Mutating a minibinder against a Methanobrevibacter HEPN domain protein

The target is a HEPN domain protein from Methanobrevibacter: MNMDEVNGYMDLAVEELSMAQILFDAGKYRGSVTHSYYAMFDAAKALLLMHDFVSKKHDTILTQFSKDYVLEDDFSQDIYQHYSDAKKLRRKSSYDFTVNFNKQEALDCLVHAEEFIAEARRFL

The starting minibinder is: MSEREKEFLDNLIPEIKEELPDDPELAELLDNYAKNKEPDGLLKILEHLVKLAKETEDEDEKEGIKAFISAIAEAAKGESPYYEELAKEVQ

The predicted pose of the binder on its target:
Amino acid sequence: MNMDEVNGYMDLAVEELSMAQILFDAGKYRGSVTHSYYAMFDAAKALLLMHDFVSKKHDTILTQFSKDYVLEDDFSQDIYQHYSDAKKLRRKSSYDFTVNFNKQEALDCLVHAEEFIAEARRFL
Amino acid sequence: MSEREKEFLDNLIPEIKEELPDDPELAELLDNYAKNKEPDGLLKILEHLVKLAKETEDEDEKEGIKAFISAIAEAAKGESPYYEELAKEVQ
Repeated sequence: MNMDEVNGYMDLAVEELSMAQILFDAGKYRGSVTHSYYAMFDAAKALLLMHDFVSKKHDTILTQFSKDYVLEDDFSQDIYQHYSDAKKLRRKSSYDFTVNFNKQEALDCLVHAEEFIAEARRFL
Repeated sequence: MSEREKEFLDNLIPEIKEELPDDPELAELLDNYAKNKEPDGLLKILEHLVKLAKETEDEDEKEGIKAFISAIAEAAKGESPYYEELAKEVQ
């Protein structure tokens, strides 16, 4: 286990969250949602690296995270669901340029990303 | 199964459908389990995924299928000898 690499992914998660906030404040809601998802994705990668698990696939990371932390540990199922839902939104918007997000949807994702990172820190 | 394990599985089923949408037999198995929650239905899903993993050549896709297998098997491992036997096949 390389704690420098784990901390590196957590630092990236915090940077993504900061970008999501900046974009939200600028009214760039699609971008805010995207960075909110990546904040959660990077935090999940950090935690999986604690178990020596690495993957480049978004769905594999999500499923392995749910097994290792939600099923086998005490990571909140509700907070995990924020990450799962955000992945669906990101995938949907990536394949359909007509998908847009309003202010409330972007705010919800931003708040959910903050909650996910806070929950993830409990395991470091 | 505990309530925590049941909730975990209930949330996992839609994720499997989303990631493996081009398998109508799997979709039917998943829909049936979501409706009736029968242990036999879960076994059939697991058996199908094991077969699919063995048949899949793309390592990234195989990795994703194995993650689903591992998650289901872990949640169901205390149900009966058949779940434990199937869990060994995913390792």

Every structure here is computed, and every verdict on binding is a prediction drawn from a modelled interface rather than a measurement.

Problem. The binder's R4 hydrogen-bonds to the backbone of target V70, L71 and D73, while its E61 grazes target K57. How would you characterise the impact of R4N with E61D on the bound state?

Solution. The bound state is predicted to be greatly destabilised, with no reliable placement for the binder. Asparagine is probably too short to reach those backbone groups, though E61D may share the blame. The starting sequence remains the working design.

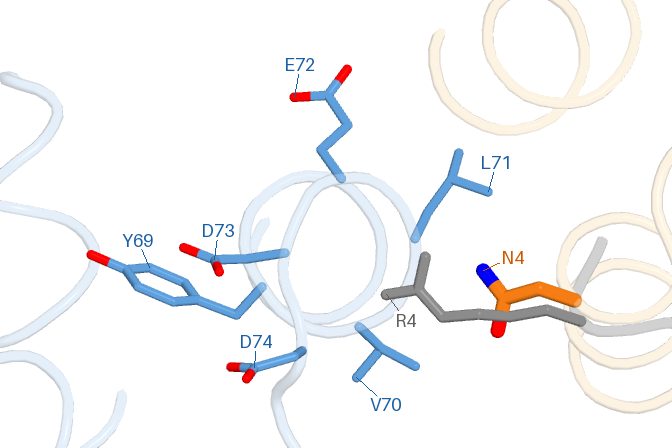
R4N beside target V70, L71 and D73, with the old side chain gray, the new one orange and target residues blue. The close-ups each come from a single predicted structure, whose polar contacts are dashed; the description keeps to bonds found in a majority of the models.

Problem. Binder E63 hydrogen-bonds to target S55 and rests on target T60, and binder A71 lies against target K67. Does binding get worse or better with E63Q and A71E?

Solution. Much worse, the prediction says, and the docking becomes uncertain. Losing the charge at 63 or crowding position 71 could each be responsible. Both mutations are dropped.

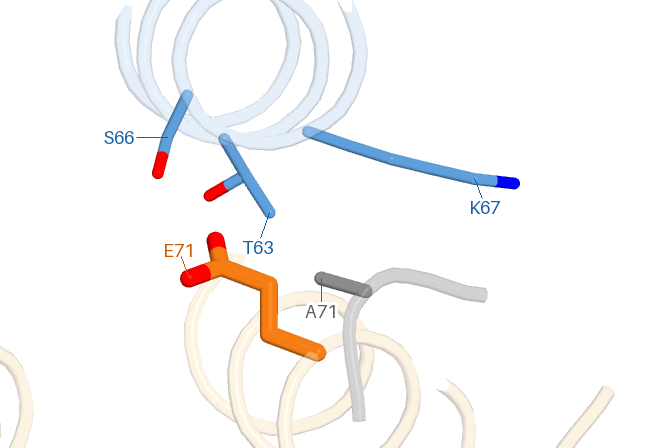
A71E near target T63, S66 and K67.

Problem. Binder E74 touches target L71 and E72, which puts two negative charges close together. Could E74S weaken the interaction?

Solution. Unlikely; it is predicted to strengthen it. Serine hydrogen-bonds to target E72 and meets target K67, although binder A71 eases off that lysine. Trading repulsion for a hydrogen bond plausibly explains the gain. E74S enters the working design.

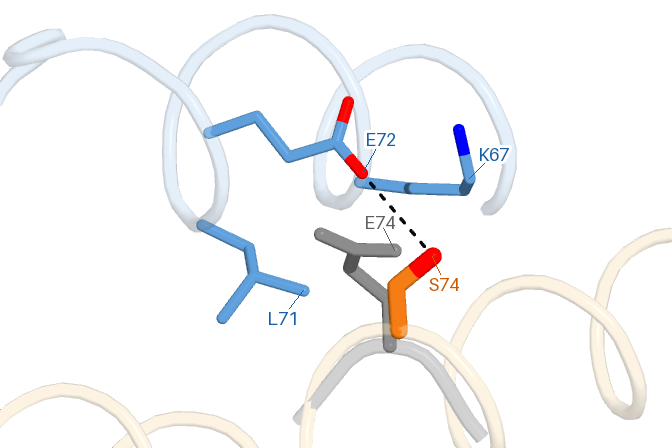
E74S with target K67, L71 and E72.

Problem. In the binder's first helix, E5 brushes target L71 and E7 leans on target Q77. What do E5D and E7L do to the bound state?

Solution. They destabilise it in the model. Both new residues keep the same neighbours, while binder S74 loses touch with target K67. These small shifts do not clearly explain the decline, and neither mutation is kept.

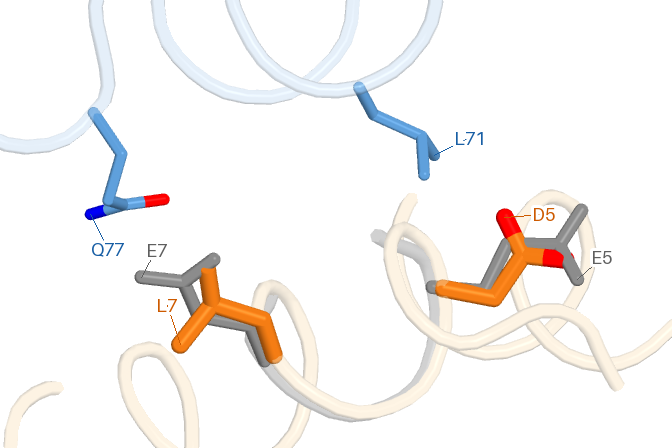
E7L and E5D with target L71 and Q77.

Problem. Binder N11 lies against target Q77 and hydrogen-bonds to it, and binder E63 engages target S55 and T60. Is binding worse or better with N11T and E63K?

Solution. Far worse, by prediction. Threonine keeps the bond to Q77 but loses the packing, and lysine turns to target F53 and the backbone of target V54. Reversing a charge near the target's K56 and K57 may be costly, though that is not tested alone. The working design stands.

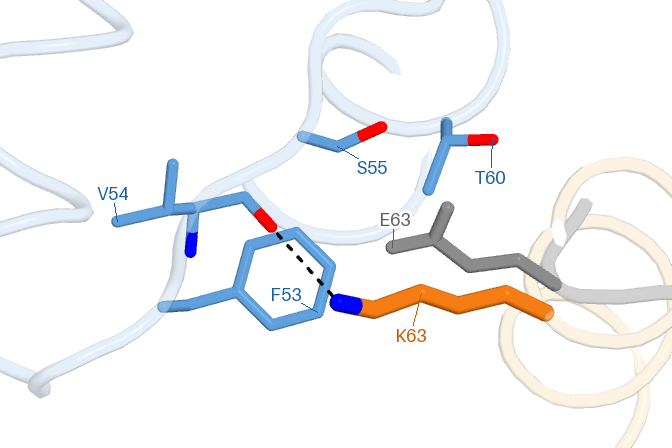
E63K with target F53, V54, S55 and T60.

Problem. Binder E19 forms salt bridges with target K87 and R91 but also presses against the like-charged target D59. Binder A71 now only skims target T63, K67 and L71. Could E19I with A71L weaken the interaction?

Solution. Yes, it is predicted to weaken it severely, leaving no dependable binding arrangement. Isoleucine offers no hydrogen bonds to a very polar patch, and leucine may be too bulky at 71. Both are discarded.

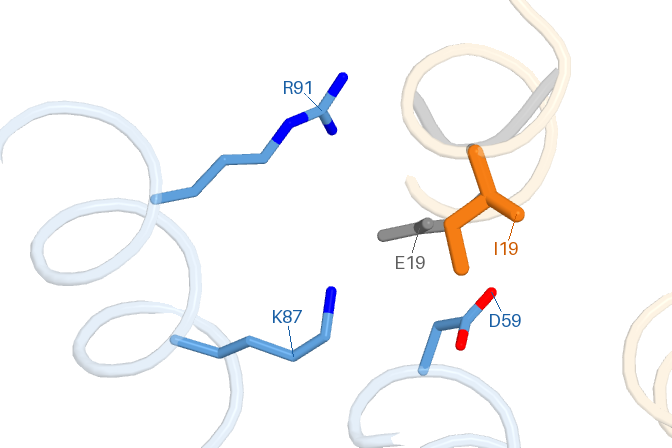
E19I, laid onto the earlier design's pose, beside target D59, K87 and R91.

Problem. Binder E19 sits among target D59, K87 and R91, and binder S74 touches target K67 and bonds to target E72. How does the bound state respond to E19K with S74D?

Solution. It is strongly destabilised in the prediction, and the binder's position is unresolved. Lysine would face two positive residues, and aspartate would restore a negative charge beside E72, so either may be repelled. Neither is retained.

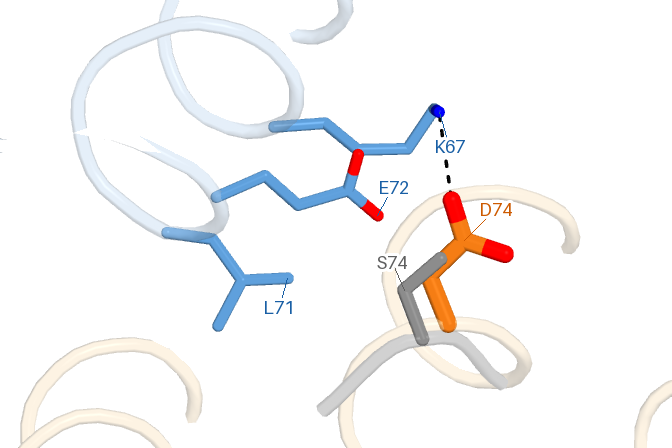
S74D with target K67, L71 and E72.

Problem. Binder E18 holds target R91 through a salt bridge and a backbone hydrogen bond. Binder D60 pairs with target K56, and touches target K57 with a backbone hydrogen bond as well. Do E18A and D60I make binding worse or better?

Solution. Much worse, according to the model. Alanine hardly reaches R91, and isoleucine keeps only the packing on K57. The lost charge pairs are the likely cost, though their shares cannot be separated. We keep the working design.

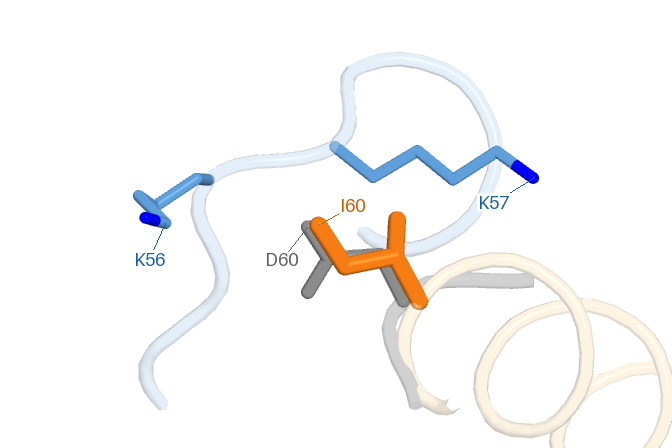
D60I with target K56 and K57.

Problem. Binder F8 nestles against target S66, K67 and L71, while binder E18 pairs with target R91. Could F8M with E18V weaken the interaction?

Solution. Yes, a large loss is predicted, with no trustworthy model of the complex. Flexible methionine may fill the space less well than a flat ring, and valine cannot form a salt bridge. The pair is set aside.

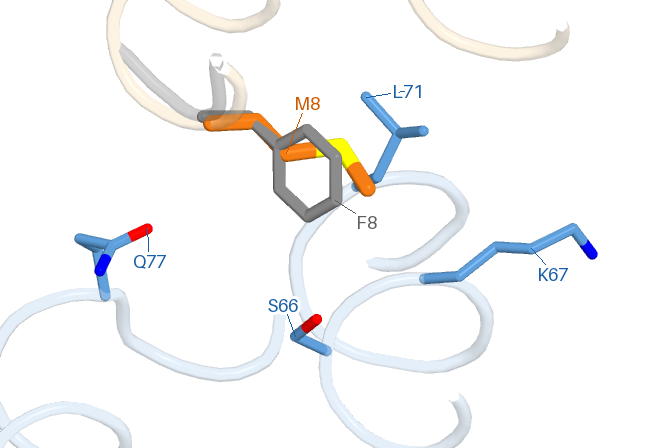
F8M, laid onto the earlier design's pose, with target S66, K67, L71 and Q77.

Problem. Return to binder E19, close to target D59 and bridging target K87 and R91. What is the impact of E19H alone on the bound state?

Solution. The modelled bound state is destabilised. Histidine hydrogen-bonds to D59 and stays against it, but the bridges from position 19 disappear, as does the one from binder E18 to R91. Relieving the repulsion apparently fails to repay leaving that positive patch without these partners. E19 stays.

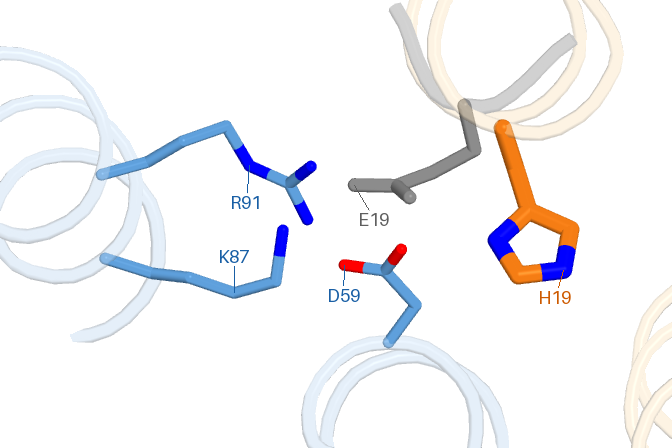
E19H with target D59, K87 and R91.

Problem. Binder A71 makes only glancing contact with target T63, K67 and L71. Does binding get worse or better with A71T?

Solution. Most likely neither, as the prediction is about the same. Threonine settles against K67 and binder F8 gains target V70, but binder F8 and S74 lose K67 and binder E7 loses target Q77. Gains and losses seem to cancel, so alanine is retained.

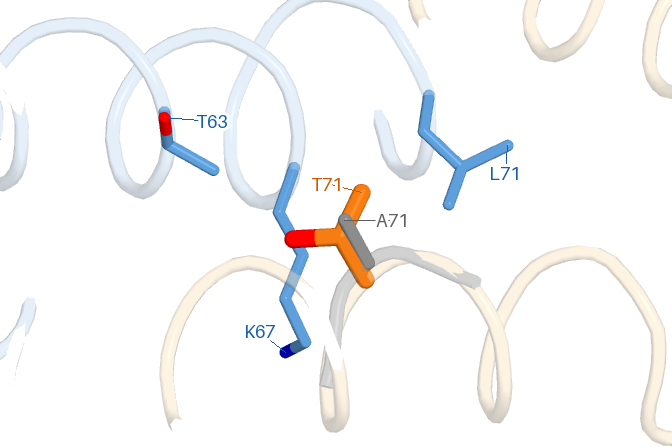
A71T with target T63, K67 and L71.

Problem. The ring of binder F8 covers target S66, K67 and L71, whereas binder E61 scarcely meets target K57. Could F8A with E61S weaken the interaction?

Solution. Yes, drastically in the prediction, and no convincing complex emerges. Removing the ring is the likelier cause, since it leaves little to cover that surface, but E61S is not excluded. Neither goes forward.

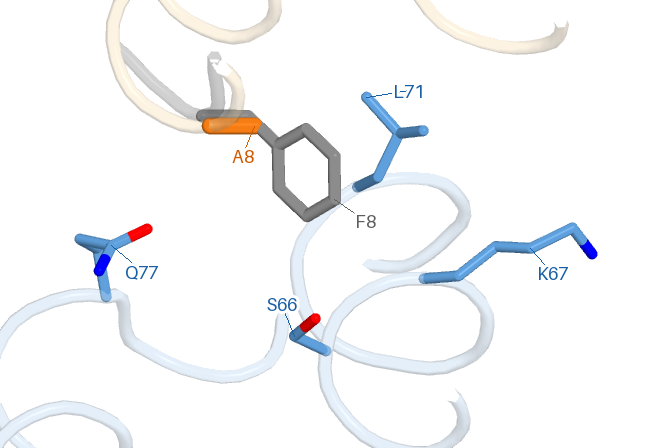
F8A, laid onto the earlier design's pose, with target S66, K67, L71 and Q77.

Problem. Binder E18 is paired with target R91, and binder A67 sits against target T63. How do E18Q and A67G affect the bound state?

Solution. They are predicted to destabilise it greatly. Glutamine gives up R91 and lies on target K88, while glycine nearly loses T63. The missing charge, the lost methyl group and glycine's tendency to loosen helices could all contribute. The working design is unchanged.

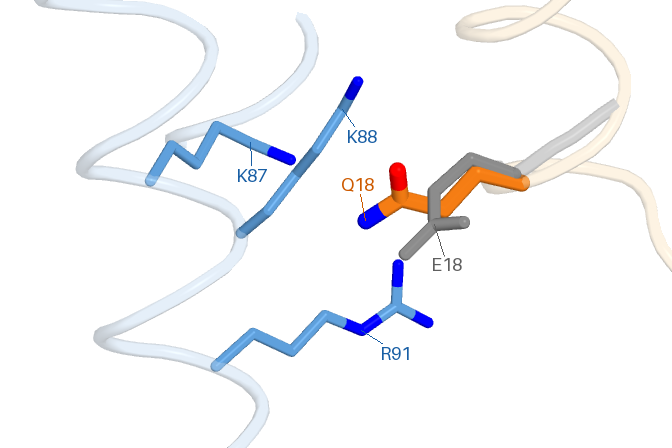
E18Q with target K87, K88 and R91.

Problem. Take binder E18 again, with its salt bridge and backbone bond to target R91. Is binding worse or better with E18D alone?

Solution. Neither, as far as the model can tell. The shorter acid forms a salt bridge with target K88 instead, which suggests that one positive partner can stand in for another here. The mutation is not adopted in this round.

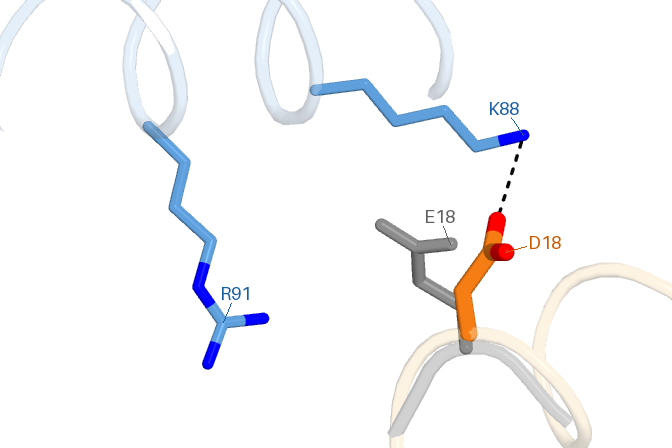
E18D with target K88 and R91.

Problem. The methyl group of binder A67, in the fourth helix, rests on target T63. Could A67Q weaken the interaction?

Solution. Yes, the predicted loss is large, and the binder finds no well-defined position. With no other mutation present, the cause lies at 67, probably because there is no room for a long side chain. Alanine stays.

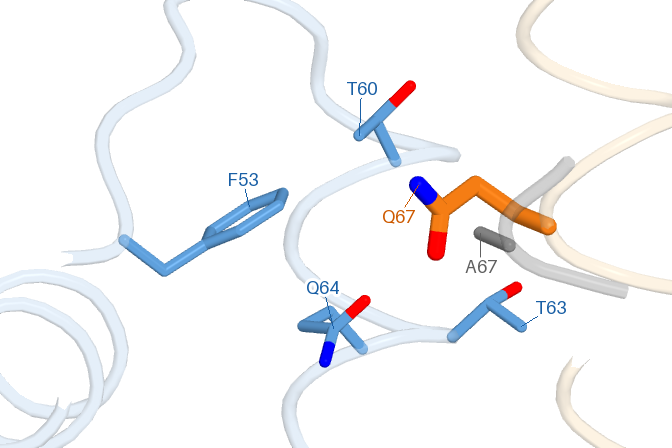
A67Q with target F53, T60, T63 and Q64.

Problem. Binder L12 lightly touches target T63, and binder E15 hydrogen-bonds to target Y80 and S84 while lying against Y80. What becomes of the bound state with L12A and E15H?

Solution. It is heavily destabilised in the model, and its geometry is uncertain. Histidine may not reproduce the glutamate's bonds, and trimming leucine may loosen the binder's own packing. Both are left behind.

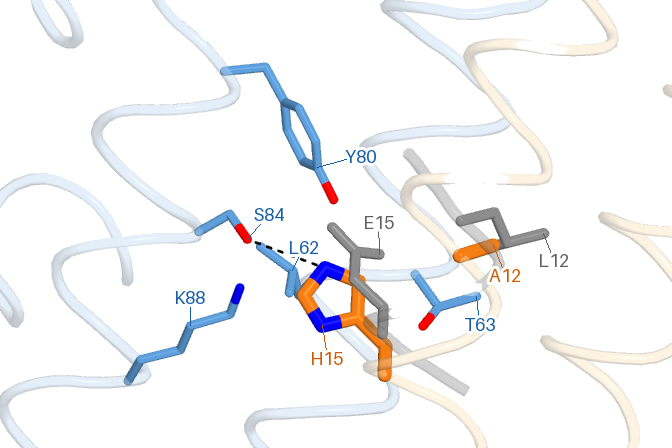
E15H and L12A with target L62, T63, Y80, S84 and K88.

Problem. Binder E18 and E19 both pair with target R91, and E19 also bridges to target K87 while crowding target D59. Does binding get worse or better with E18D and E19Q together?

Solution. Better, the prediction says. Q19 stays against D59 and hydrogen-bonds to its backbone and to target T63, while D18 takes over K87 and R91 and touches target K88. Binder E15 gains a salt bridge to K88 but loses its bond to target Y80. Binder A71 replaces S74 against target K67, and binder E7 leaves target Q77.

Since E18D alone changes little, E19Q appears to tip the balance, at least in this pairing. The likely difference from E19H is that the charge at 19 goes while the positive patch stays paired. Both mutations join the working design.

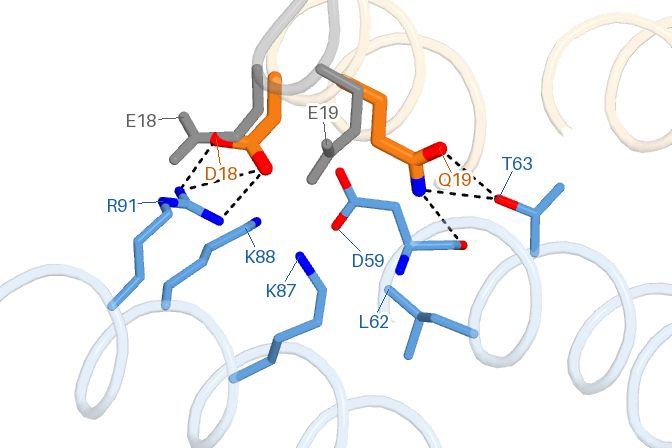
E19Q and E18D with target D59, T63, K87, K88 and R91.

Problem. Binder R4 now hydrogen-bonds to the backbone of target V70 and D73, and binder F68 lies on target T63. Could R4K with F68T weaken the interaction?

Solution. Unlikely; stronger binding is predicted. Lysine bonds to the backbone of V70, L71 and D73 and also lies along target L71. Threonine barely reaches T63, and binder A71 slips off target K67. Lysine's amino group may suit the carbonyls at the end of this target helix, but neither mutation is tested alone. Both are carried forward.

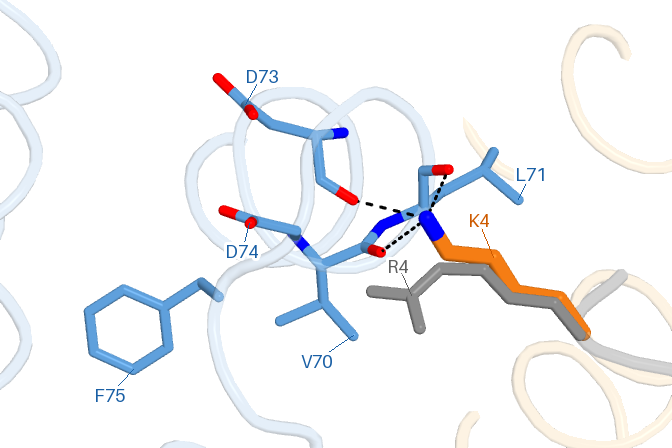
R4K with target V70, L71 and D73.

The best design overall carries R4K, E18D, E19Q, F68T and E74S, and is predicted to bind far better than the start, with a confidently modelled interface: MSEKEKEFLDNLIPEIKDQLPDDPELAELLDNYAKNKEPDGLLKILEHLVKLAKETEDEDEKEGIKATISAIASAAKGESPYYEELAKEVQ

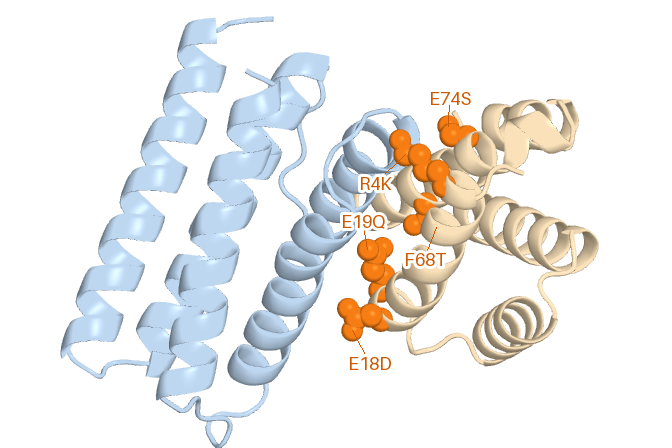
The whole final complex, with the target pale blue, the binder pale orange and side chains that differ from the start as orange spheres.

What, then, does this target want? On the binder's first helix, the predictions favor a long, positive side chain at 4 for the backbone of target V70, L71 and D73, and an aromatic ring at 8 over target S66, K67 and L71. They favor acids at 15 and 18 facing target K87, K88 and R91, with glutamine at 19 beside target D59 and T63 when aspartate at 18 covers the positive patch.

On the fourth helix, they favor keeping binder D60 for target K56, binder E63 for target S55, and a small alanine at 67 against target T63. Position 71 tolerates alanine or threonine, position 68 can do without its ring alongside R4K, and position 74 prefers serine to an acid beside target E72.

The predictions argue against bulk at 67, a negative charge at 74, and stripping the acids that face the target's lysines and arginine without supplying a replacement. The preferences at 4, 8, 15, 60 and 63 are less certain, because they rest on paired mutations.